User: A methionine sits on an exposed strand of my target, a bacterial DUF4911 domain-containing protein. How does this 69-residue minibinder meet it?

Target: MKEHAFTLVLTTDPTEDDADRLYAIFNDGTVTTISGVPQVHFVRVAQSLEEAIGSAISDVRLAGLDVARVEMEPNAVLHAP

Starting binder: MKITIDLKNASLYDDKGELIEDNFDDFSEEQKKEIIELYKIVLKIAKEHGLLPAKEAKVDENRIRIILN

A model of the two together, with the target as the first chain:
Amino acid sequence: MKEHAFTLVLTTDPTEDDADRLYAIFNDGTVTTISGVPQVHFVRVAQSLEEAIGSAISDVRLAGLDVARVEMEPNAVLHAP
Amino acid sequence: MKITIDLKNASLYDDKGELIEDNFDDFSEEQKKEIIELYKIVLKIAKEHGLLPAKEAKVDENRIRIILN
Repeated sequence: MKEHAFTLVLTTDPTEDDADRLYAIFNDGTVTTISGVPQVHFVRVAQSLEEAIGSAISDVRLAGLDVARVEMEPNAVLHAP
Repeated sequence: MKITIDLKNASLYDDKGELIEDNFDDFSEEQKKEIIELYKIVLKIAKEHGLLPAKEAKVDENRIRIILN
């Protein structure tokens, strides 16, 4: 299993209650808003990137929120120059 | 370089905001392979979560884009 670093950008700005629900679901992500962009930064251990991102999207949707996009660096997957 | 994944359009953007497919030839062979696999993963996730309104979507490895029918 490997650590997968990625960001989920949310469709809506989470309320304080939304953030509390998110943190009740996961402990490997950080909810933040940067320059008016609401997002969750994950470092998730999973067997594959698909499992990491897919489960993270499910977690956010379980809290009643939605995901607009995913951001990541390709080098996080390869670890190569 | 950071890659932005737009799940609703199944599109990848570079850190300049340009489509990855428009600049695909600028990447190293190893980066190209990672980008292709990333497109396939994004397509699967978007389909599983009902985020793509397309009848059919697939990755065109020669053009590095998702084709929606």

Reply: Every structure and binding effect here is a model's prediction, with no experiment behind it. The binder's first strand pairs with the target's at Met72 and Val70, while its second helix lies across Met72 and the neighboring target helices. This design is the baseline until a mutant improves on it.

User: Binder Ile3 pairs with target Met72 and touches Pro74; Lys44 forms a salt bridge with target Glu50. Is predicted binding stronger or weaker with p.Ile3Val + p.Lys44Asn?

Reply: Neither; about equal, so the baseline stays. Val3 keeps the backbone hydrogen bond but loses Pro74, and Asn44 touches Glu50 without a charge pair. Both lost interactions seem dispensable here.

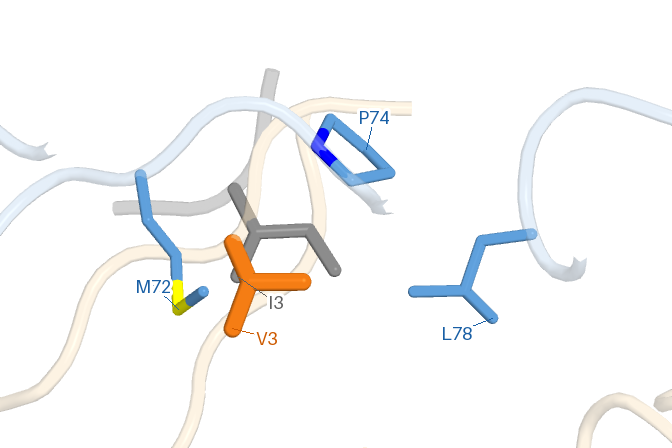
Mutation p.Ile3Val, old side chain gray and new orange, with target Met72, Pro74 and Leu78 in blue. Here and below, any dashes link polar atoms that lie close in one sampled model; some don't hold up in repeat predictions, and the text doesn't count them.

User: Binder Lys2 forms a salt bridge with target Glu71, and helical Leu38 rests on target Met72. What would you anticipate from p.Lys2Ile + p.Leu38Ala?

Reply: A decline in predicted binding. No reliable pose emerges; losing the charge pair, the hydrophobic cover over Met72, or both could be responsible.

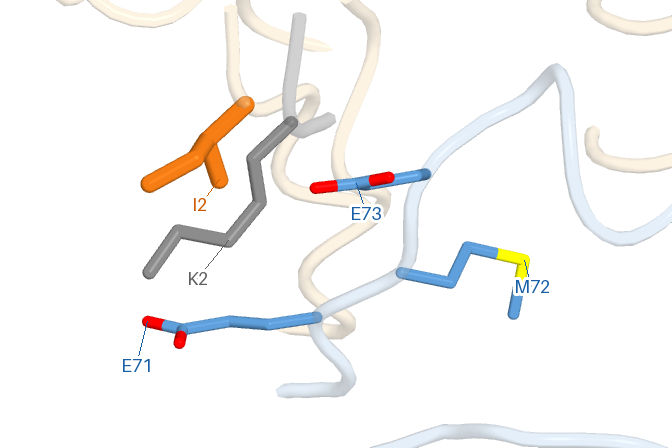
Mutation p.Lys2Ile, overlaid on the earlier pose, near target Glu71, Met72 and Glu73.

User: Binder Ile3 meets target Met72 and Pro74, and loop residue Leu7 meets target Val70. Is modelled binding worse or better with p.Ile3Phe + p.Leu7Thr?

Reply: Worse, and the placement is uncertain. Phenylalanine may crowd the paired strands, or the small, polar threonine may cover Val70 poorly.

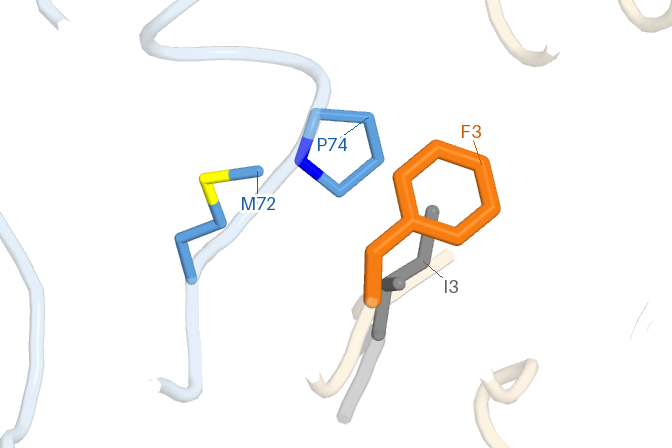
Mutation p.Ile3Phe beside target Met72 and Pro74.

User: On the binder's helix, Glu34 touches target Leu78, Leu38 target Met72, and Ile41 target Leu49 and Glu50. Does p.Glu34Met + p.Leu38Ile + p.Ile41Val gain or lose predicted affinity?

Reply: Neither; it is about unchanged. Met34 adds target Val77, Ile38 keeps Met72, and Val41 loses target Leu49, so the packing changes may cancel.

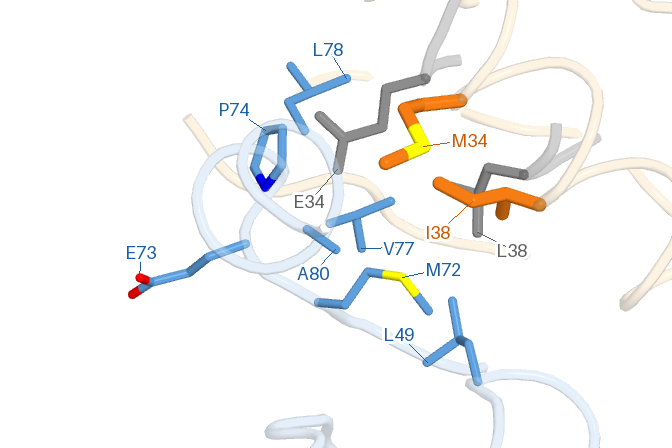
Mutations p.Glu34Met + p.Leu38Ile near target Met72, Val77 and Leu78.

User: Binder Ser11 has no lasting contact, Ile41 meets target Leu49 and Glu50, and His49 touches target Ile57 and Ser58 and hydrogen-bonds to Arg61. Which direction does computed binding move with p.Ser11Ala + p.Ile41Asp + p.His49Ser?

Reply: Nowhere; it stays roughly flat. Without a dependable pose, contacts cannot explain this tolerance. The starting design remains the baseline.

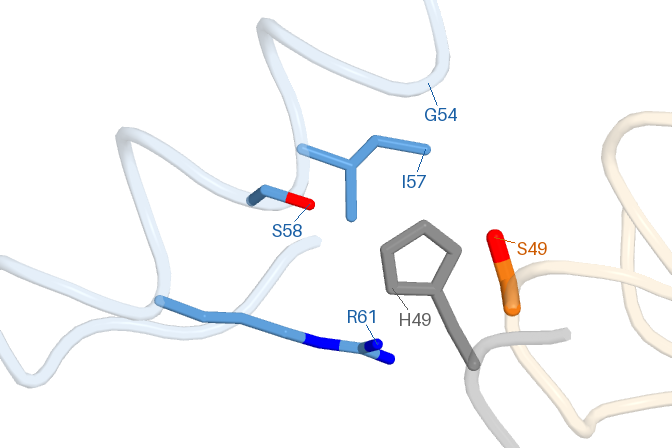
Mutation p.His49Ser near target Ile57, Ser58 and Arg61.

User: Binder Ile45 touches target Glu50 and Ile53, one helical turn from that same His49. Is p.Ile45Val + p.His49Leu predicted to bind more strongly or more weakly?

Reply: Much more strongly, and it becomes the baseline. Val45 adds target Gly54. Binder Leu49 keeps Ile57 and the backbone hydrogen bond to Arg61, but loses Ser58 and the other Arg61 bond.

Along the strand, binder Thr4 gains a hydrogen bond to target Glu71, and Leu7 touches target Val67 and pairs with Ala68's backbone, while binder Lys2 and Ile5 lose packing. The new aliphatic pair may let the binder settle into longer strand pairing, though neither mutation can take sole credit.

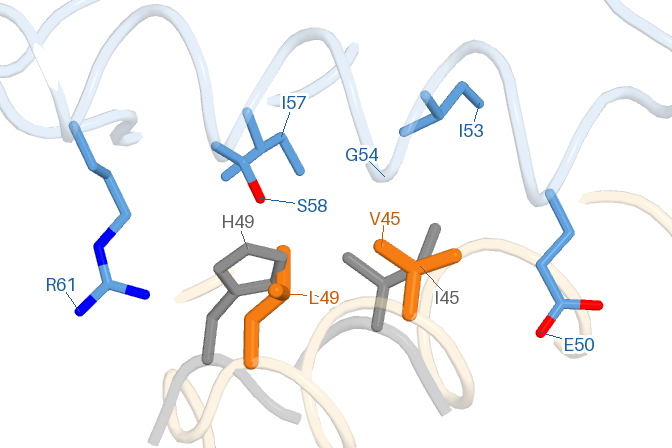
Mutations p.Ile45Val + p.His49Leu facing target Glu50, Ile53, Gly54, Ile57 and Arg61.

User: Binder Ile35, on the helix, touches target Pro74; Leu51, in the following loop, touches target Arg61. What outcome would you expect from p.Ile35Val + p.Leu51Glu?

Reply: A large predicted decline, with no trustworthy pose. Glutamate could pair with arginine, but Arg61's hydrocarbon stem may prefer a nonpolar neighbor. Shortening Ile35 may also contribute.

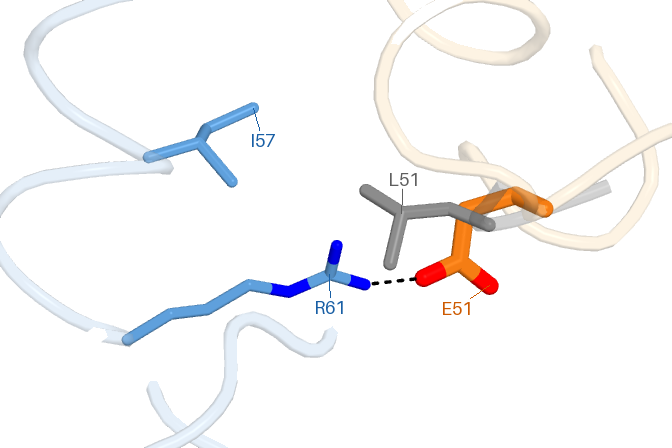
Mutation p.Leu51Glu near target Ile57 and Arg61.

User: Take binder Leu51 alone, against target Arg61. Is computed binding worse or better with p.Leu51Ile?

Reply: Better, and it is carried forward. Ile51 still touches Arg61, so the contacts do not explain the gain; its different branching may fit more comfortably.

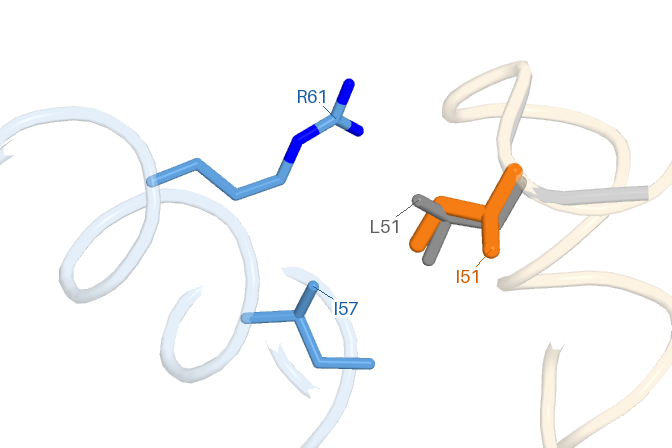
Mutation p.Leu51Ile near target Ile57 and Arg61.

User: The binder's helical Glu48 sits near target Glu50, another negative charge. Tell me whether p.Glu48Arg gains or loses predicted affinity.

Reply: It loses a great deal. Arg48 lies against Glu50 and forms a salt bridge, which looks favorable and leaves the loss unexplained.

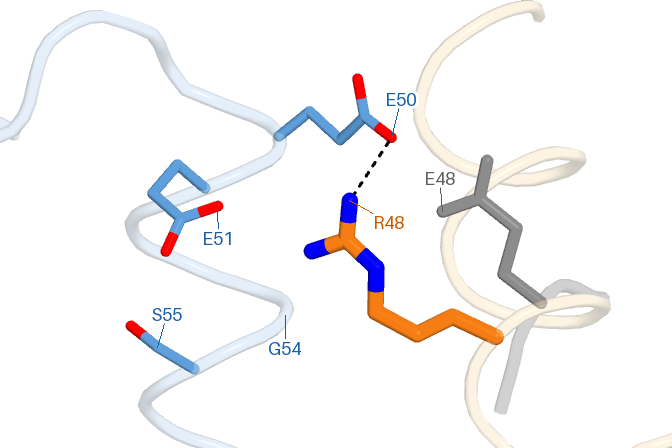
Mutation p.Glu48Arg near target Glu50, Glu51 and Gly54.

User: Binder Glu34 touches target Pro74, Asn75 and Leu78, and Glu48 still faces target Glu50. Which way does modelled binding move with p.Glu34Gly + p.Glu48Arg?

Reply: It stays about level, and neither is kept. Gly34 only grazes the target, Arg48 forms its salt bridge, and binder Lys33 replaces Glu37 against Leu78. Glycine apparently offsets the arginine's cost, perhaps by letting the helix shift.

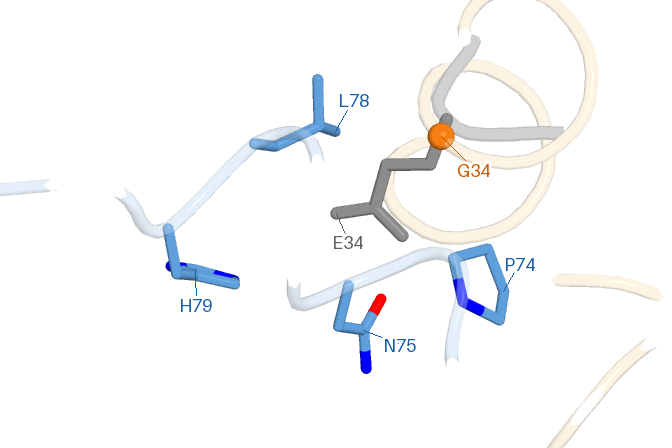
Mutation p.Glu34Gly near target Pro74, Asn75 and Leu78.

User: Binder Ile41 rests on target Leu49 and Glu50, and Lys44 pairs with that glutamate. Pick the word for predicted binding with p.Ile41Met + p.Lys44His: stronger or weaker?

Reply: Far weaker, and the binder cannot be placed reliably. Since the Asn44 mutant tolerates losing the salt bridge, poor fit of the longer methionine or the histidine ring seems a likelier cause.

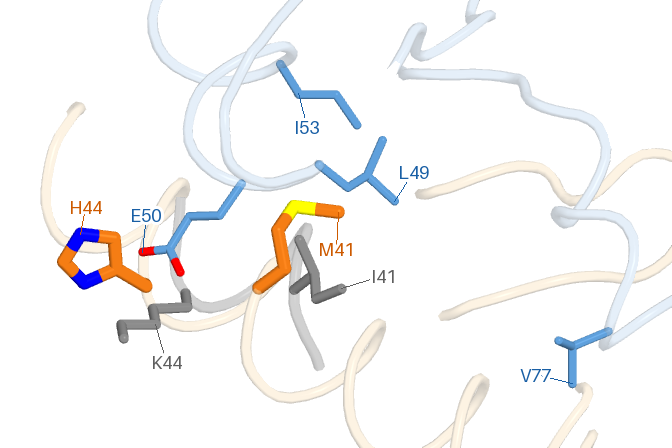
Mutations p.Ile41Met + p.Lys44His near target Leu49, Glu50 and Ile53.

User: Binder Lys33 brushes target Leu78, and Leu38 contacts target Met72, Pro74 and Val77. What would you anticipate from p.Lys33Trp + p.Leu38Val?

Reply: A predicted improvement, giving a new baseline. Trp33 makes no persistent contact. Val38 keeps Met72 and Pro74 and trades Val77 for target Leu49 and Leu78, while binder Ile3 gains packing against Met72. Compact valine may nestle better into this hydrophobic patch, though tryptophan could contribute indirectly.

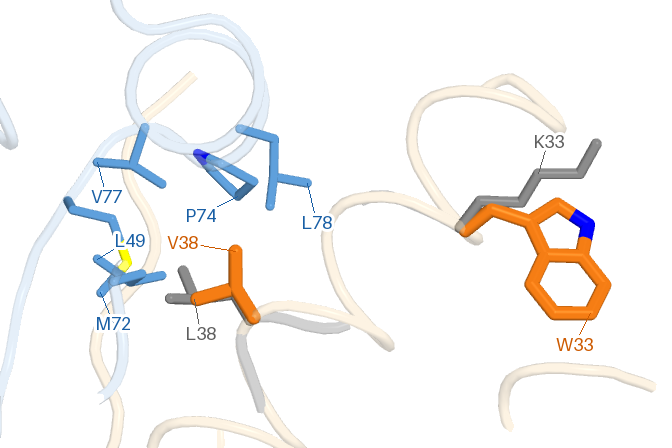
Mutations p.Lys33Trp + p.Leu38Val with target Leu49, Met72, Pro74 and Leu78.

User: Binder Leu12 in the second strand, Asp26 in the first helix and Ile36 in the second all lack stable target contacts. Is predicted binding worse or better with p.Leu12Ala + p.Asp26Glu + p.Ile36Val?

Reply: Better, and all three join the baseline. None of the replacements engages the target steadily. Binder Glu34 regains target Pro74, while Val38 loses target Leu49 and Leu7 loses packing against target Ala68. That hardly explains the gain; an effect on the binder's own fold is possible.

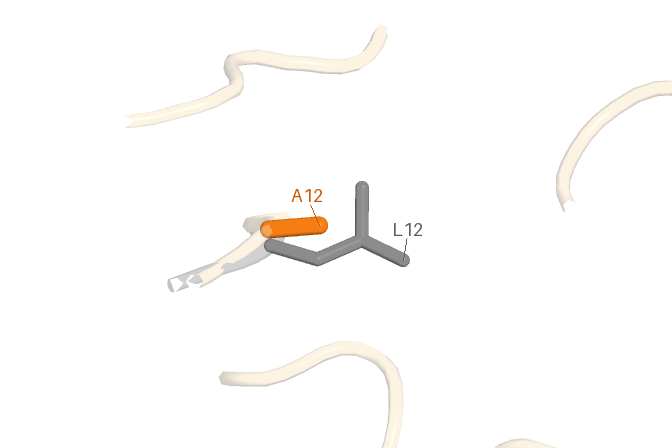
Mutation p.Leu12Ala, with no target residue near enough to draw.

User: Binder Lys2 pairs with target Glu71 and touches Met72. Glu34 meets target Pro74, Asn75 and Leu78 and hydrogen-bonds to His79, while Val38 covers target Met72, Pro74 and Leu78. Does p.Lys2Ile + p.Glu34Gly + p.Val38Phe gain or lose computed affinity?

Reply: It loses heavily. Ile2 and Gly34 merely skim the target, giving up the salt bridge and hydrogen bond, and Phe38 contacts target Val70, Glu71, Met72 and Val77. Lost polar contacts and added bulk are both plausible causes.

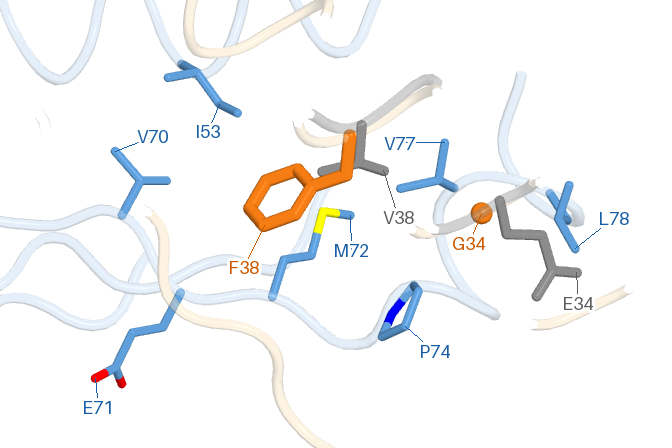
Mutations p.Glu34Gly + p.Val38Phe near target Val70, Met72, Pro74 and Leu78.

User: And binder Val38 alone, over target Met72, Pro74 and Leu78? Which direction does predicted binding move with p.Val38Phe?

Reply: Sharply downward. Phe38 touches target Val70 and Met72 but leaves Pro74 and Leu78, and binder Glu34 loses its bond to target His79. The ring is harmful by itself, probably because it wedges the helix away from this patch.

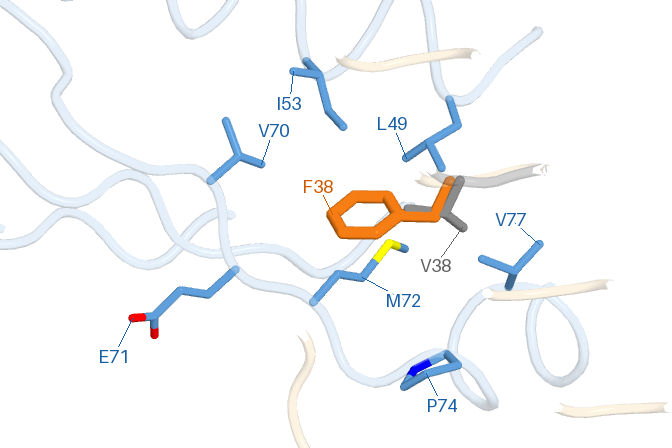
Mutation p.Val38Phe among target Val70, Met72, Pro74 and Val77.

User: Binder Ala57 lies in a loop without lasting target contact, and Val38 covers the same patch. Is modelled binding stronger or weaker with p.Val38Phe + p.Ala57Tyr?

Reply: Weaker, so the baseline stands. Phe38 meets target Val70, Met72 and Val77, again suggesting a misfit. Tyr57 finds no steady partner, so any softening of the loss is presumably indirect.

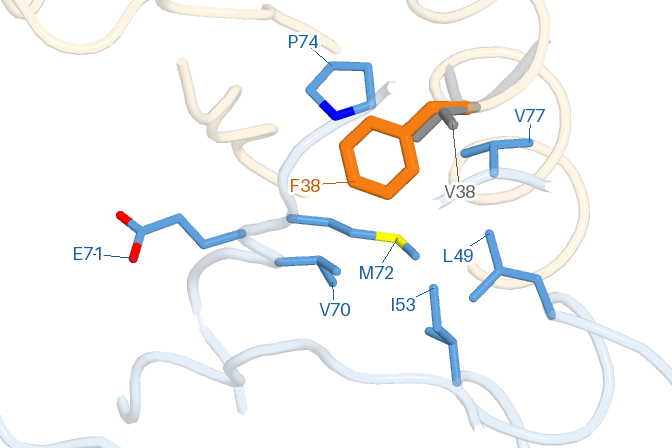
Mutation p.Val38Phe near target Ile53, Val70, Met72 and Val77.

User: Which design comes out best overall?

Reply: The one carrying p.Leu12Ala + p.Asp26Glu + p.Lys33Trp + p.Ile36Val + p.Leu38Val + p.Ile45Val + p.His49Leu + p.Leu51Ile. It is predicted to bind far better than the start, with a confidently modelled interface.

Its sequence: MKITIDLKNASAYDDKGELIEDNFDEFSEEQKWEIVEVYKIVLKVAKELGILPAKEAKVDENRIRIILN

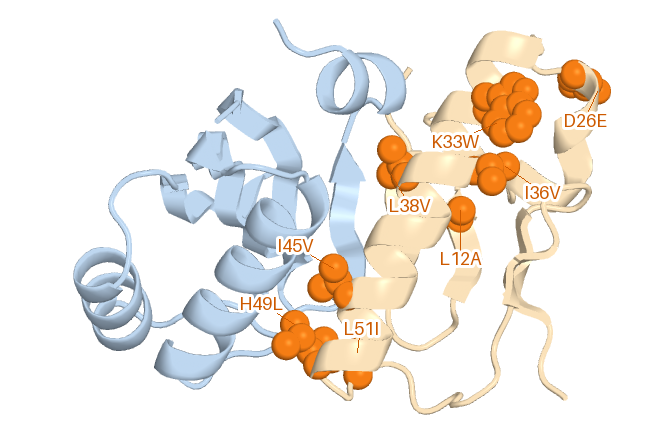
The final complex, target pale blue and binder pale orange, with side chains that differ from the start as orange spheres.

User: What does this target want from a binder?

Reply: The predictions favor backbone pairing from binder Ile3, Ile5 and Leu7 to target Met72, Val70 and Ala68, with Lys2 and Thr4 as polar partners for target Glu71.

Alongside, they favor a helix with modest aliphatic side chains: Val38 over target Met72, Pro74 and Leu78, Ile41 and Val45 near target Glu50, and binder Leu49 against target Ile57, followed by isoleucine at loop position 51. At the edges, binder Glu34 bonds to target His79 and Lys44 to target Glu50, though some mutants tolerate replacing them.

They argue against phenylalanine at binder position 38 and, less conclusively, against a ring at 3 or an acid at 51. They also discourage adding Arg48 alone for its salt bridge: here, the fit of nonpolar side chains appears to matter more than extra charge pairs.